Researcher: The target is a heavy metal-binding domain-containing protein from Alphaproteobacteria.

Target sequence: MALIATGNINYPYEVLGVVHATVSRTPTAGGCGNSGGLPIQEAYEEVTQALYDAALASGGDGVIHVGYDYRMSSANLGCNNTQPVFEVYGWGTAIRTTG

Starting antibody Fv: VH: QVQLVQSGAEVKKPGASVKVSCKASGYTFTKYYINWVRQAPRQGLEWMGMIYPKIGVTRYAQKFKDRVTMTRDTSTSTVYMELSSLRSEDTAVYYCARLIFDVFQYTIIDYWGQGTLVTVSS VL: DIVMTQTPLSLSVTPGQPASISCRSSESLVDYSGKNVLYWYLHKPGQPPQLLIYLASNRFSGVPDRFSGSGSGTDFTLKISRVEAEDVGVYYCMQLQRLPATFGGGTKVEIK

Folding the sequences together gives this model.
Amino acid sequence: MALIATGNINYPYEVLGVVHATVSRTPTAGGCGNSGGLPIQEAYEEVTQALYDAALASGGDGVIHVGYDYRMSSANLGCNNTQPVFEVYGWGTAIRTTG
Amino acid sequence: QVQLVQSGAEVKKPGASVKVSCKASGYTFTKYYINWVRQAPRQGLEWMGMIYPKIGVTRYAQKFKDRVTMTRDTSTSTVYMELSSLRSEDTAVYYCARLIFDVFQYTIIDYWGQGTLVTVSS
Amino acid sequence: DIVMTQTPLSLSVTPGQPASISCRSSESLVDYSGKNVLYWYLHKPGQPPQLLIYLASNRFSGVPDRFSGSGSGTDFTLKISRVEAEDVGVYYCMQLQRLPATFGGGTKVEIK
């Protein structure tokens, strides 16, 4: 029963508060001299799950008005190898449905 | 290969409690809810509640809310359902079942345990 | 609670012939995103229930394409285009639109 929406919903609820989460990911494979692709979709999925988990922990059953932002940066992963870092920030309003 | 293996059959007297276990394997235990559903003799299936193992949050059917407790042990990938103040009408086969919810796709109860017969008799 | 009503209570089907099972809910099963939160299960003796159809019309992995689901709102149908011996058992519809989850009364399918 995962209720996640980027806007409002046509179903009765009580507002519990704001939830937010951040996920940072680097290439999925590699070592010195190697790099893989960035797991972008997985990062969005993880942030979304973290928002839902936060709503559950607050006594809710969903998150509405979900929004996302992202950033690319660099990190030194050793061996003088700089890798891109993909960070996804998510937020929303935790709710408890009353219907 | 996903498996849910439940504890064995139990015989109880009215007023006692029963605790049924459900051990999960073949997937990331903390990722999905586990539901409990029962079927009394010659009757349909009845949902009792669910637990989200990652954080231990539970939801119970109103009918059982005062008598059921669901817990989990993440170190053994096991959930437990305890039903107290047993009555003869609690005689049933109790199933645990995995609920996949994917915040991007859909919600499914896909795999069930083998069932645990609980008999409540005087 | 949402009441789920299945018809018929039983079917006796000649092998290779079609079968159709109806499920009606007391409330709409359309969720906030427009999906019908309705499922079909097959319960064979000595086995746990197995999922056939999810969200009214989608076949679960490994389910033969002779099974199909249709309907929306409050009226749903499971069809088996050609019944085989392995399809014997009790079929249940189930809703997850509102907790508690509730099941239909079941439809027993037999081969004659």

Modeller: All structures and outcomes here are computed predictions, and none has been measured.

Researcher: With each chain numbered sequentially and the starting design as the reference, what does light-chain Y32I in CDR-L1 do?

Modeller: It is predicted to destabilize the complex. Light-chain Tyr32 rests against target Leu3 and Ile9, whereas the isoleucine variant cannot be placed reliably on the target. Isoleucine is hydrophobic too, so the ring's shape or its hydroxyl may be what matters.

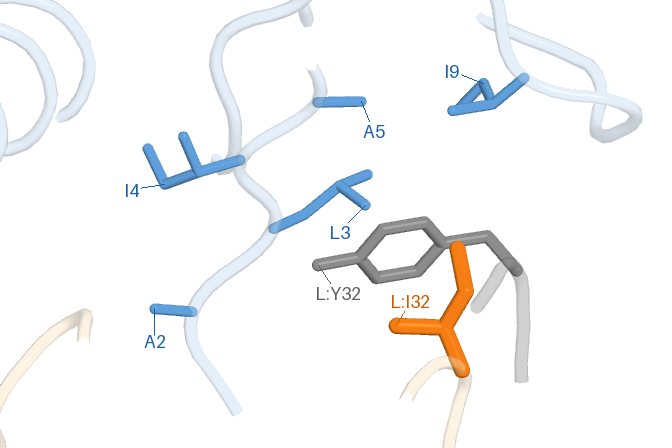
Light-chain Y32I near target Leu3 and Ile9, with the old side chain gray, the new one orange and target residues blue. In every panel, a dashed line is a polar contact in that particular model; the discussion ignores those that don't recur across predictions.

Researcher: And light-chain Y32R, at the same position?

Modeller: This swap is also predicted to destabilize the complex, and the binding arrangement is again uncertain. Arginine has reach and can donate hydrogen bonds, but its charge probably suits target Leu3 and Ile9 less well than an aromatic ring.

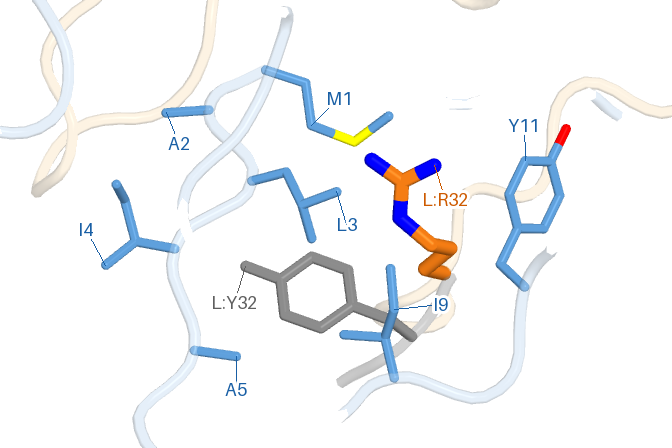
Light-chain Y32R with target Leu3, Ile9 and Tyr11.

Researcher: What about heavy-chain F104W + light-chain R98G, in CDR-H3 and CDR-L3?

Modeller: The pair is predicted to destabilize the complex. In the reference, heavy-chain Phe104 lies against Glu45 and Thr48 on the target's helix, and light-chain Arg98 grazes target Gly99. The variant has no dependable placement, and the effects of the larger ring and the lost arginine cannot be separated.

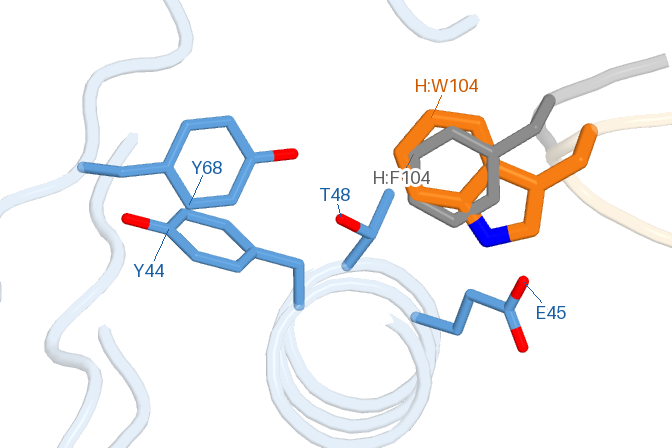
Heavy-chain F104W with target Tyr44, Glu45 and Thr48.

Researcher: How does heavy-chain R59D + light-chain R98G fare, with the first swap in CDR-H2?

Modeller: It is predicted to destabilize the complex severely. Heavy-chain Arg59 lightly touches target Asp61, so an aspartate there could bring like charges together. That is an inference, since the variant's position is unresolved and the light chain changes too.

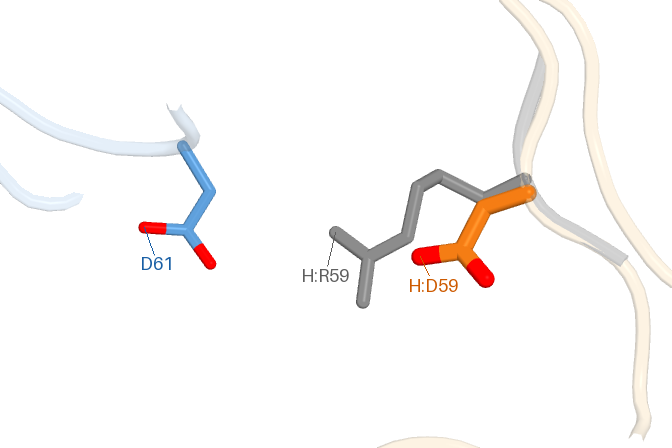
Heavy-chain R59D laid onto the reference pose, with target Asp61.

Researcher: What happens with heavy-chain F101N + D102N in CDR-H3?

Modeller: Together they are predicted to stabilize the complex, and this design becomes the reference. Heavy-chain Phe101 sits against target Ala2 and Tyr52, while Asn101 instead hydrogen bonds to the backbone of that alanine. Heavy-chain Asp102 has no lasting contact, and Asn102 brushes target Ala2 and Gln49. Small neutral amides may suit the exposed backbone near the target's N-terminus, though neither swap can take the credit alone.

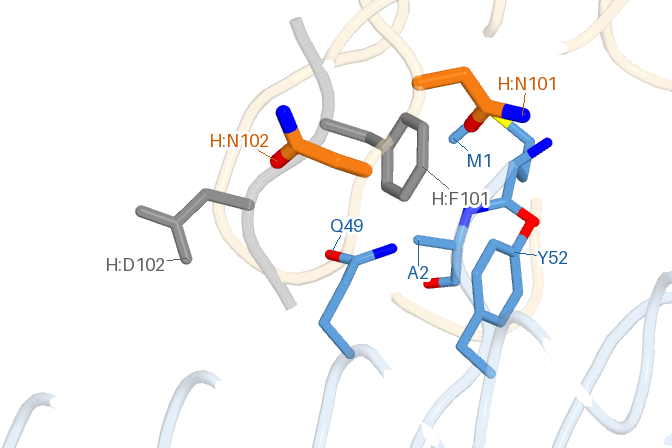
Heavy-chain F101N + D102N with target Ala2, Gln49 and Tyr52.

Researcher: Further along that loop, what does heavy-chain V103A + F104Y do?

Modeller: Predicted stability is about the same, so the reference stays. Heavy-chain Val103 meets target Ile4, Thr48 and Tyr52, of which alanine keeps only Ile4. Either ring at 104 rests on target Glu45.

Elsewhere, heavy-chain Asn101 gains contact with target Tyr52, while heavy-chain Asn102 and light-chain Tyr32 gain hydrogen bonds to the target backbone at Ala2 and Met1, respectively. Heavy-chain Lys54 loses its salt bridge to target Asp53. The gains and losses may cancel.

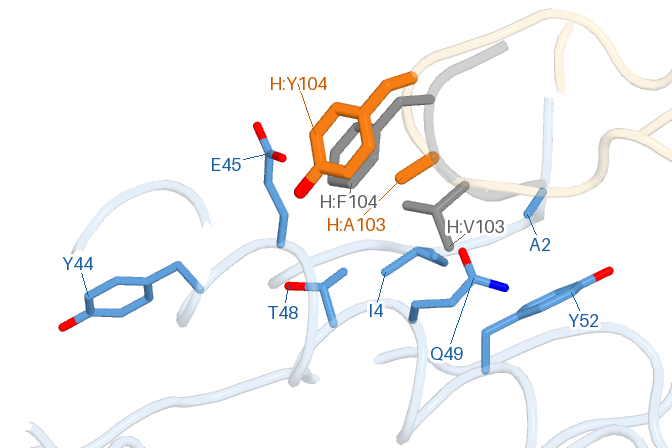
Heavy-chain V103A + F104Y with target Ile4, Glu45, Thr48 and Tyr52.

Researcher: And heavy-chain V57Y + light-chain Y32R, in CDR-H2 and CDR-L1?

Modeller: The prediction is a strongly destabilized complex with no reliable geometry. In the reference, heavy-chain Val57 touches target Ala57, and light-chain Tyr32 lies on target Leu3 while hydrogen bonding to the Ala2 backbone. Y32R is unfavorable alone in the starting design, so it probably contributes, but the share due to V57Y is unknown.

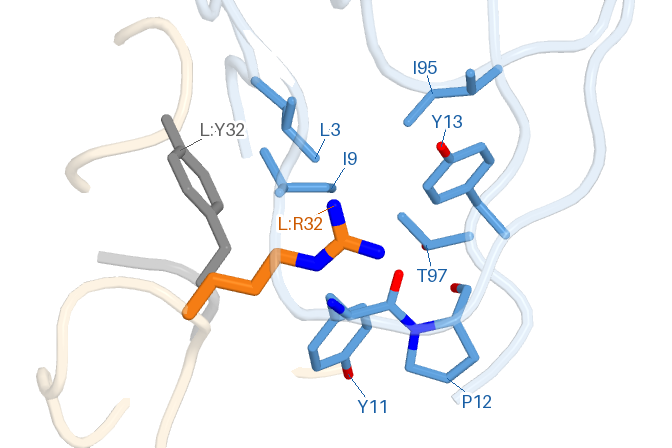
Light-chain Y32R laid onto the reference pose, with target Leu3, Ile9 and Tyr11.

Researcher: What comes of heavy-chain F104I + light-chain D31M, in CDR-H3 and CDR-L1?

Modeller: These swaps are predicted to destabilize the complex greatly. Beforehand, heavy-chain Phe104 leans on target Glu45 and light-chain Asp31 just reaches target Met1. Isoleucine may cover the helix less well than a flat ring, but the variant's contacts are too uncertain to single out either swap.

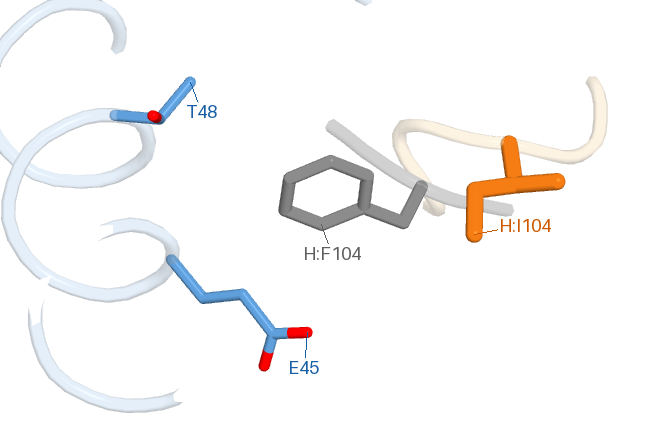
Heavy-chain F104I laid onto the reference pose, with target Glu45 and Thr48.

Researcher: What does heavy-chain Y33F do in CDR-H1?

Modeller: It is predicted to stabilize the complex and is carried into the reference. Heavy-chain Tyr33 only skims target Tyr52 and Leu56, whereas Phe33 settles against Leu56. Removing the hydroxyl plausibly lets the ring fit this nonpolar part of the helix more closely. Heavy-chain Lys54 and Arg59 also gain packing against target Asp53 and Gly59, respectively.

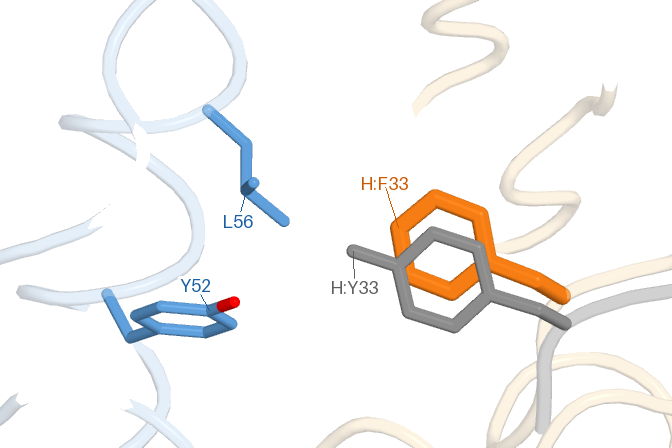
Heavy-chain Y33F with target Tyr52 and Leu56.

Researcher: How about heavy-chain R59T + F104Y?

Modeller: That combination is predicted to destabilize the complex. Heavy-chain Arg59 lies over target Gly59 and hydrogen bonds to the backbone of Leu56 and Gly60, while the shorter threonine bonds to the target's Ala57 backbone instead. Heavy-chain Tyr104 keeps the phenylalanine's contact with target Glu45 but drops Gln49, and heavy-chain Ile55 leaves target Asp53. Losing arginine's reach is a plausible cause, although this trial does not isolate it.

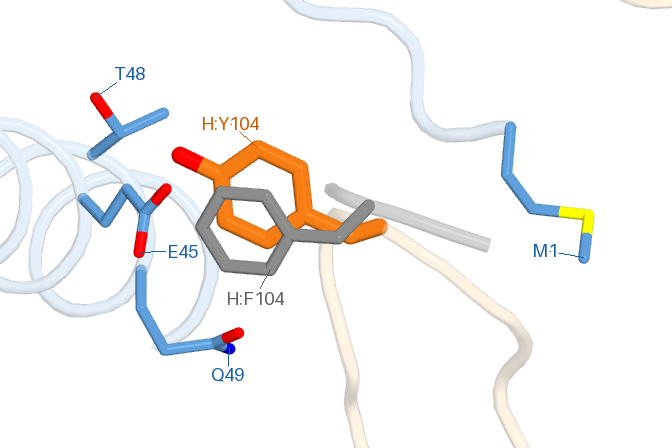
Heavy-chain F104Y with target Glu45, Thr48 and Gln49.

Researcher: What is the effect of heavy-chain F33L + Y52R, in CDR-H1 and CDR-H2?

Modeller: A less stable complex is predicted. Heavy-chain Leu33 loses the ring's contact with target Leu56. Heavy-chain Tyr52 hydrogen bonds to target Asp53 and sits against both Asp53 and Leu56, while arginine offers only a salt bridge to Asp53. Heavy-chain Lys54 also stops packing there. The new charge pair apparently cannot repay the lost packing.

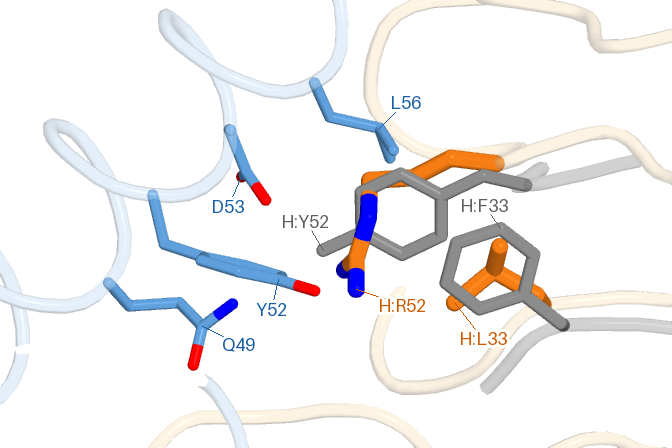
Heavy-chain F33L + Y52R with target Asp53 and Leu56.

Researcher: And heavy-chain F33I + F104Q?

Modeller: Predicted stability hardly moves, and the reference is kept. Heavy-chain Ile33 gives up target Leu56, and Gln104 merely grazes target Glu45, where phenylalanine covers Glu45 and Gln49. The contacts do not explain why these losses are tolerated.

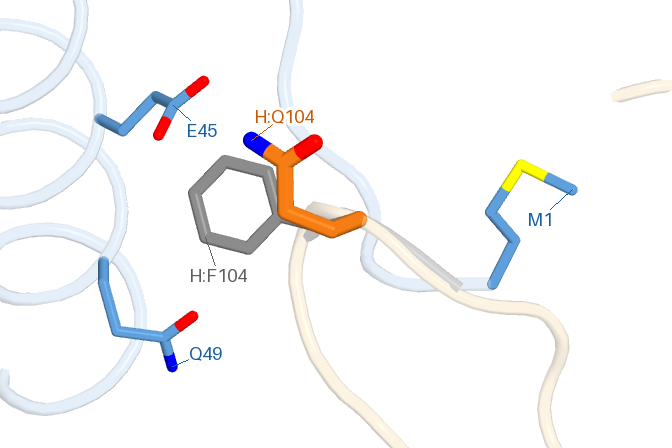
Heavy-chain F104Q with target Glu45 and Gln49.

Researcher: What do two tryptophans do, heavy-chain V57W + Q105W, in CDR-H2 and CDR-H3?

Modeller: They are predicted to destabilize the complex. Heavy-chain Val57 touches target Leu56 and Ala57, while Trp57 keeps only Leu56, adding a hydrogen bond to its backbone. Heavy-chain Arg59 loses its own bond to that backbone and its contact with target Gly59, and heavy-chain Ile55 parts from target Asp53. Heavy-chain Trp105 lacks glutamine's faint contact with target Met1. Bulk at 57 may displace its neighbors, though both swaps could contribute.

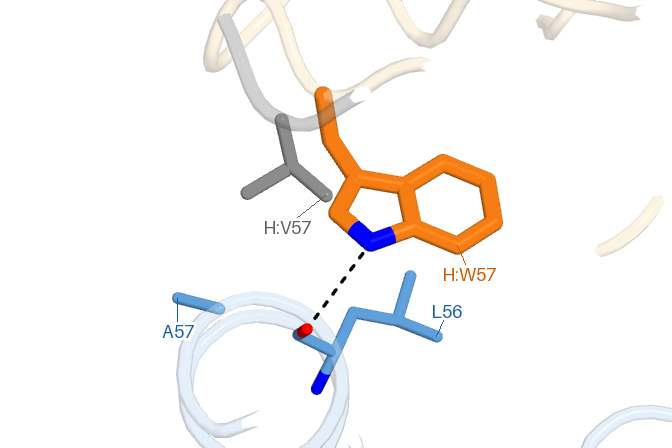
Heavy-chain V57W with target Leu56 and Ala57.

Researcher: What about heavy-chain V57W + N101Y?

Modeller: Here the predicted destabilization is large, with no trustworthy placement. In the reference, heavy-chain Asn101 hydrogen bonds to target Tyr52, and heavy-chain Val57 fits against target Leu56 and Ala57. Large rings may crowd both sites.

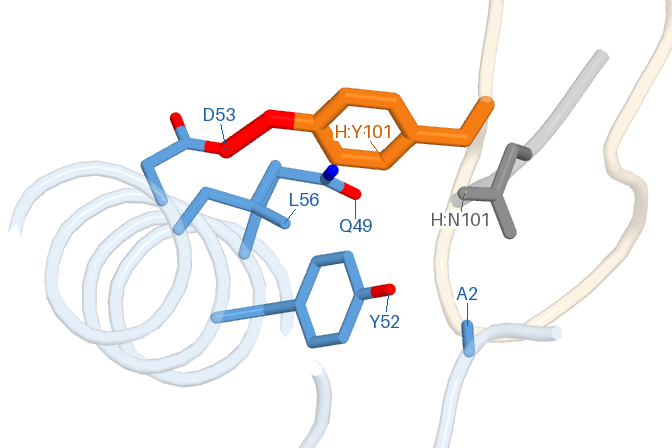
Heavy-chain N101Y with target Ala2, Gln49 and Tyr52.

Researcher: How does heavy-chain R59E fare alone?

Modeller: It is predicted to destabilize the complex sharply, leaving the binding arrangement unclear. Arginine can donate hydrogen bonds to the backbone carbonyls of target Leu56 and Gly60. Glutamate cannot, and target Asp61 may repel it. This reading also fits the trials containing aspartate or the shorter threonine here.

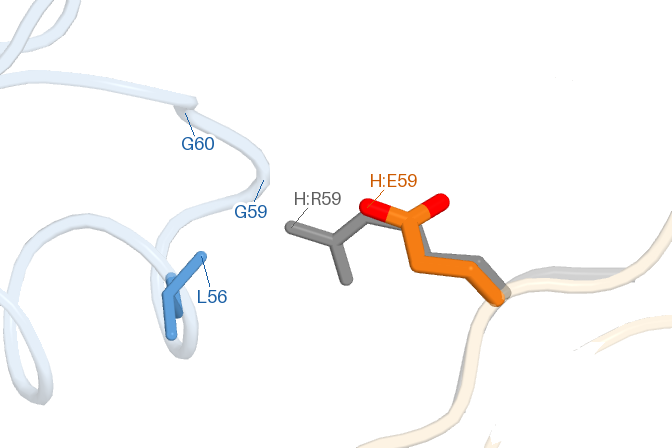
Heavy-chain R59E laid onto the reference pose, with target Leu56, Gly59 and Gly60.

Researcher: And heavy-chain V103I + Q105T in CDR-H3?

Modeller: The complex is predicted to be about as stable as the reference, so neither swap is kept. Heavy-chain Ile103 retains valine's contacts with target Ile4, Thr48, Gln49 and Tyr52 and adds Ala2, but its backbone no longer hydrogen bonds to Gln49. Heavy-chain Thr105 loses a marginal contact with target Met1. There seems to be room for a slightly larger side chain at 103, without clear benefit.

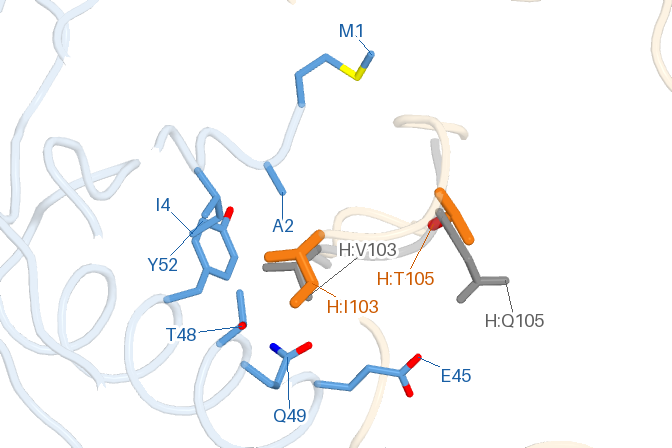
Heavy-chain V103I + Q105T with target Met1, Ala2, Ile4, Gln49 and Tyr52.

Researcher: What does heavy-chain Y52N do?

Modeller: This swap is predicted to destabilize the complex heavily. Asparagine keeps neither tyrosine's hydrogen bond to target Asp53 nor its packing against Asp53 and Leu56, probably because it is too short. Heavy-chain Lys54 also loses packing against Asp53. A new hydrogen bond from the backbone of light-chain Val30 to target Tyr11 does not appear to compensate.

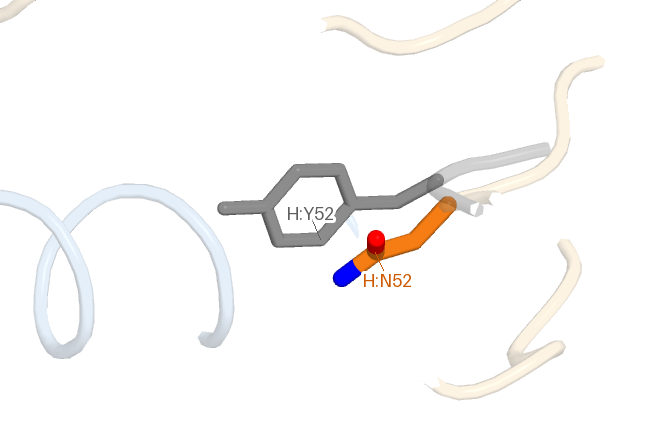
Heavy-chain Y52N, with the reference binder laid onto the variant's pose.

Researcher: What happens with heavy-chain Q105E + Y106P in CDR-H3?

Modeller: The pair is predicted to stabilize the complex and joins the reference. Heavy-chain Glu105 grazes target Met1 just as glutamine does, and Pro106 touches Met1 less than tyrosine does. Heavy-chain Lys54 loses packing against target Asp53, though a salt bridge links them. These contacts do not explain the gain. Proline might stiffen the loop in a useful shape, but its effect is not isolated.

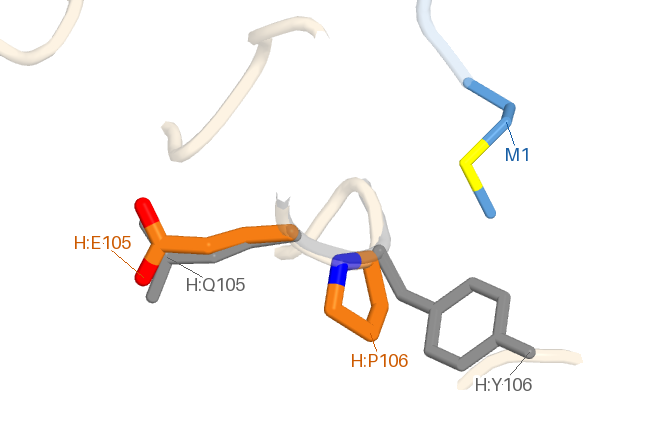
Heavy-chain Q105E + Y106P with target Met1.

Researcher: Which design ranks highest overall?

Modeller: The one carrying heavy-chain Y33F + F101N + D102N + Q105E + Y106P, with the light chain unchanged. Its complex is predicted to be far more stable than the starting one, with moderate confidence in the interface.

Final sequence: VH: QVQLVQSGAEVKKPGASVKVSCKASGYTFTKYFINWVRQAPRQGLEWMGMIYPKIGVTRYAQKFKDRVTMTRDTSTSTVYMELSSLRSEDTAVYYCARLINNVFEPTIIDYWGQGTLVTVSS VL: DIVMTQTPLSLSVTPGQPASISCRSSESLVDYSGKNVLYWYLHKPGQPPQLLIYLASNRFSGVPDRFSGSGSGTDFTLKISRVEAEDVGVYYCMQLQRLPATFGGGTKVEIK

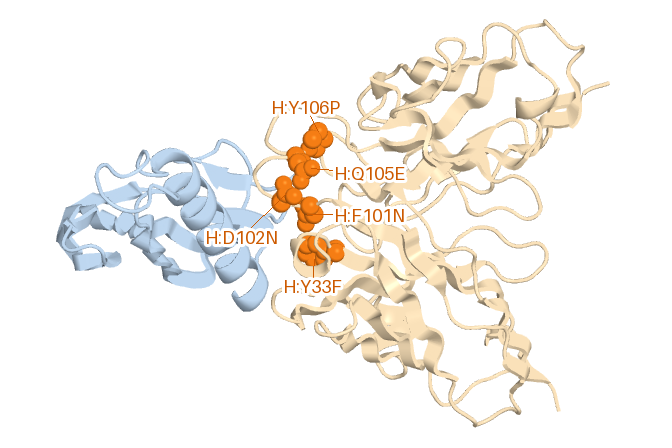
The whole final complex, with the target pale blue, the binder pale orange and side chains that differ from the start as orange spheres.

Researcher: What does this target want from a binder?

Modeller: Around target Asp53 and Leu56, the predictions favor heavy-chain Tyr52, which supplies both a ring and a hydrogen bond, and heavy-chain Arg59, a long, positive donor to the backbone where the helix ends. Heavy-chain Lys54 adds a salt bridge, and Ile55 and Val57 add compact packing. Phenylalanine is preferred to tyrosine at heavy-chain 33, although isoleucine is tolerated in one pairing.

Between the helix and the target's N-terminus, they favor the asparagine pair at heavy-chain 101 and 102, a modest hydrophobic side chain at 103, and glutamate with proline at 105 and 106. Heavy-chain Phe104 covers target Glu45, but a ring there does not seem essential. Light-chain 32 does best as tyrosine, lying against target Ala2, Leu3 and Tyr11.

The predictions argue most directly against a negative charge at heavy-chain 59 and against losing the tyrosine at heavy-chain 52 or light-chain 32. Large aromatics at heavy-chain 57 and 101 also look unfavorable, though that evidence comes only from paired swaps.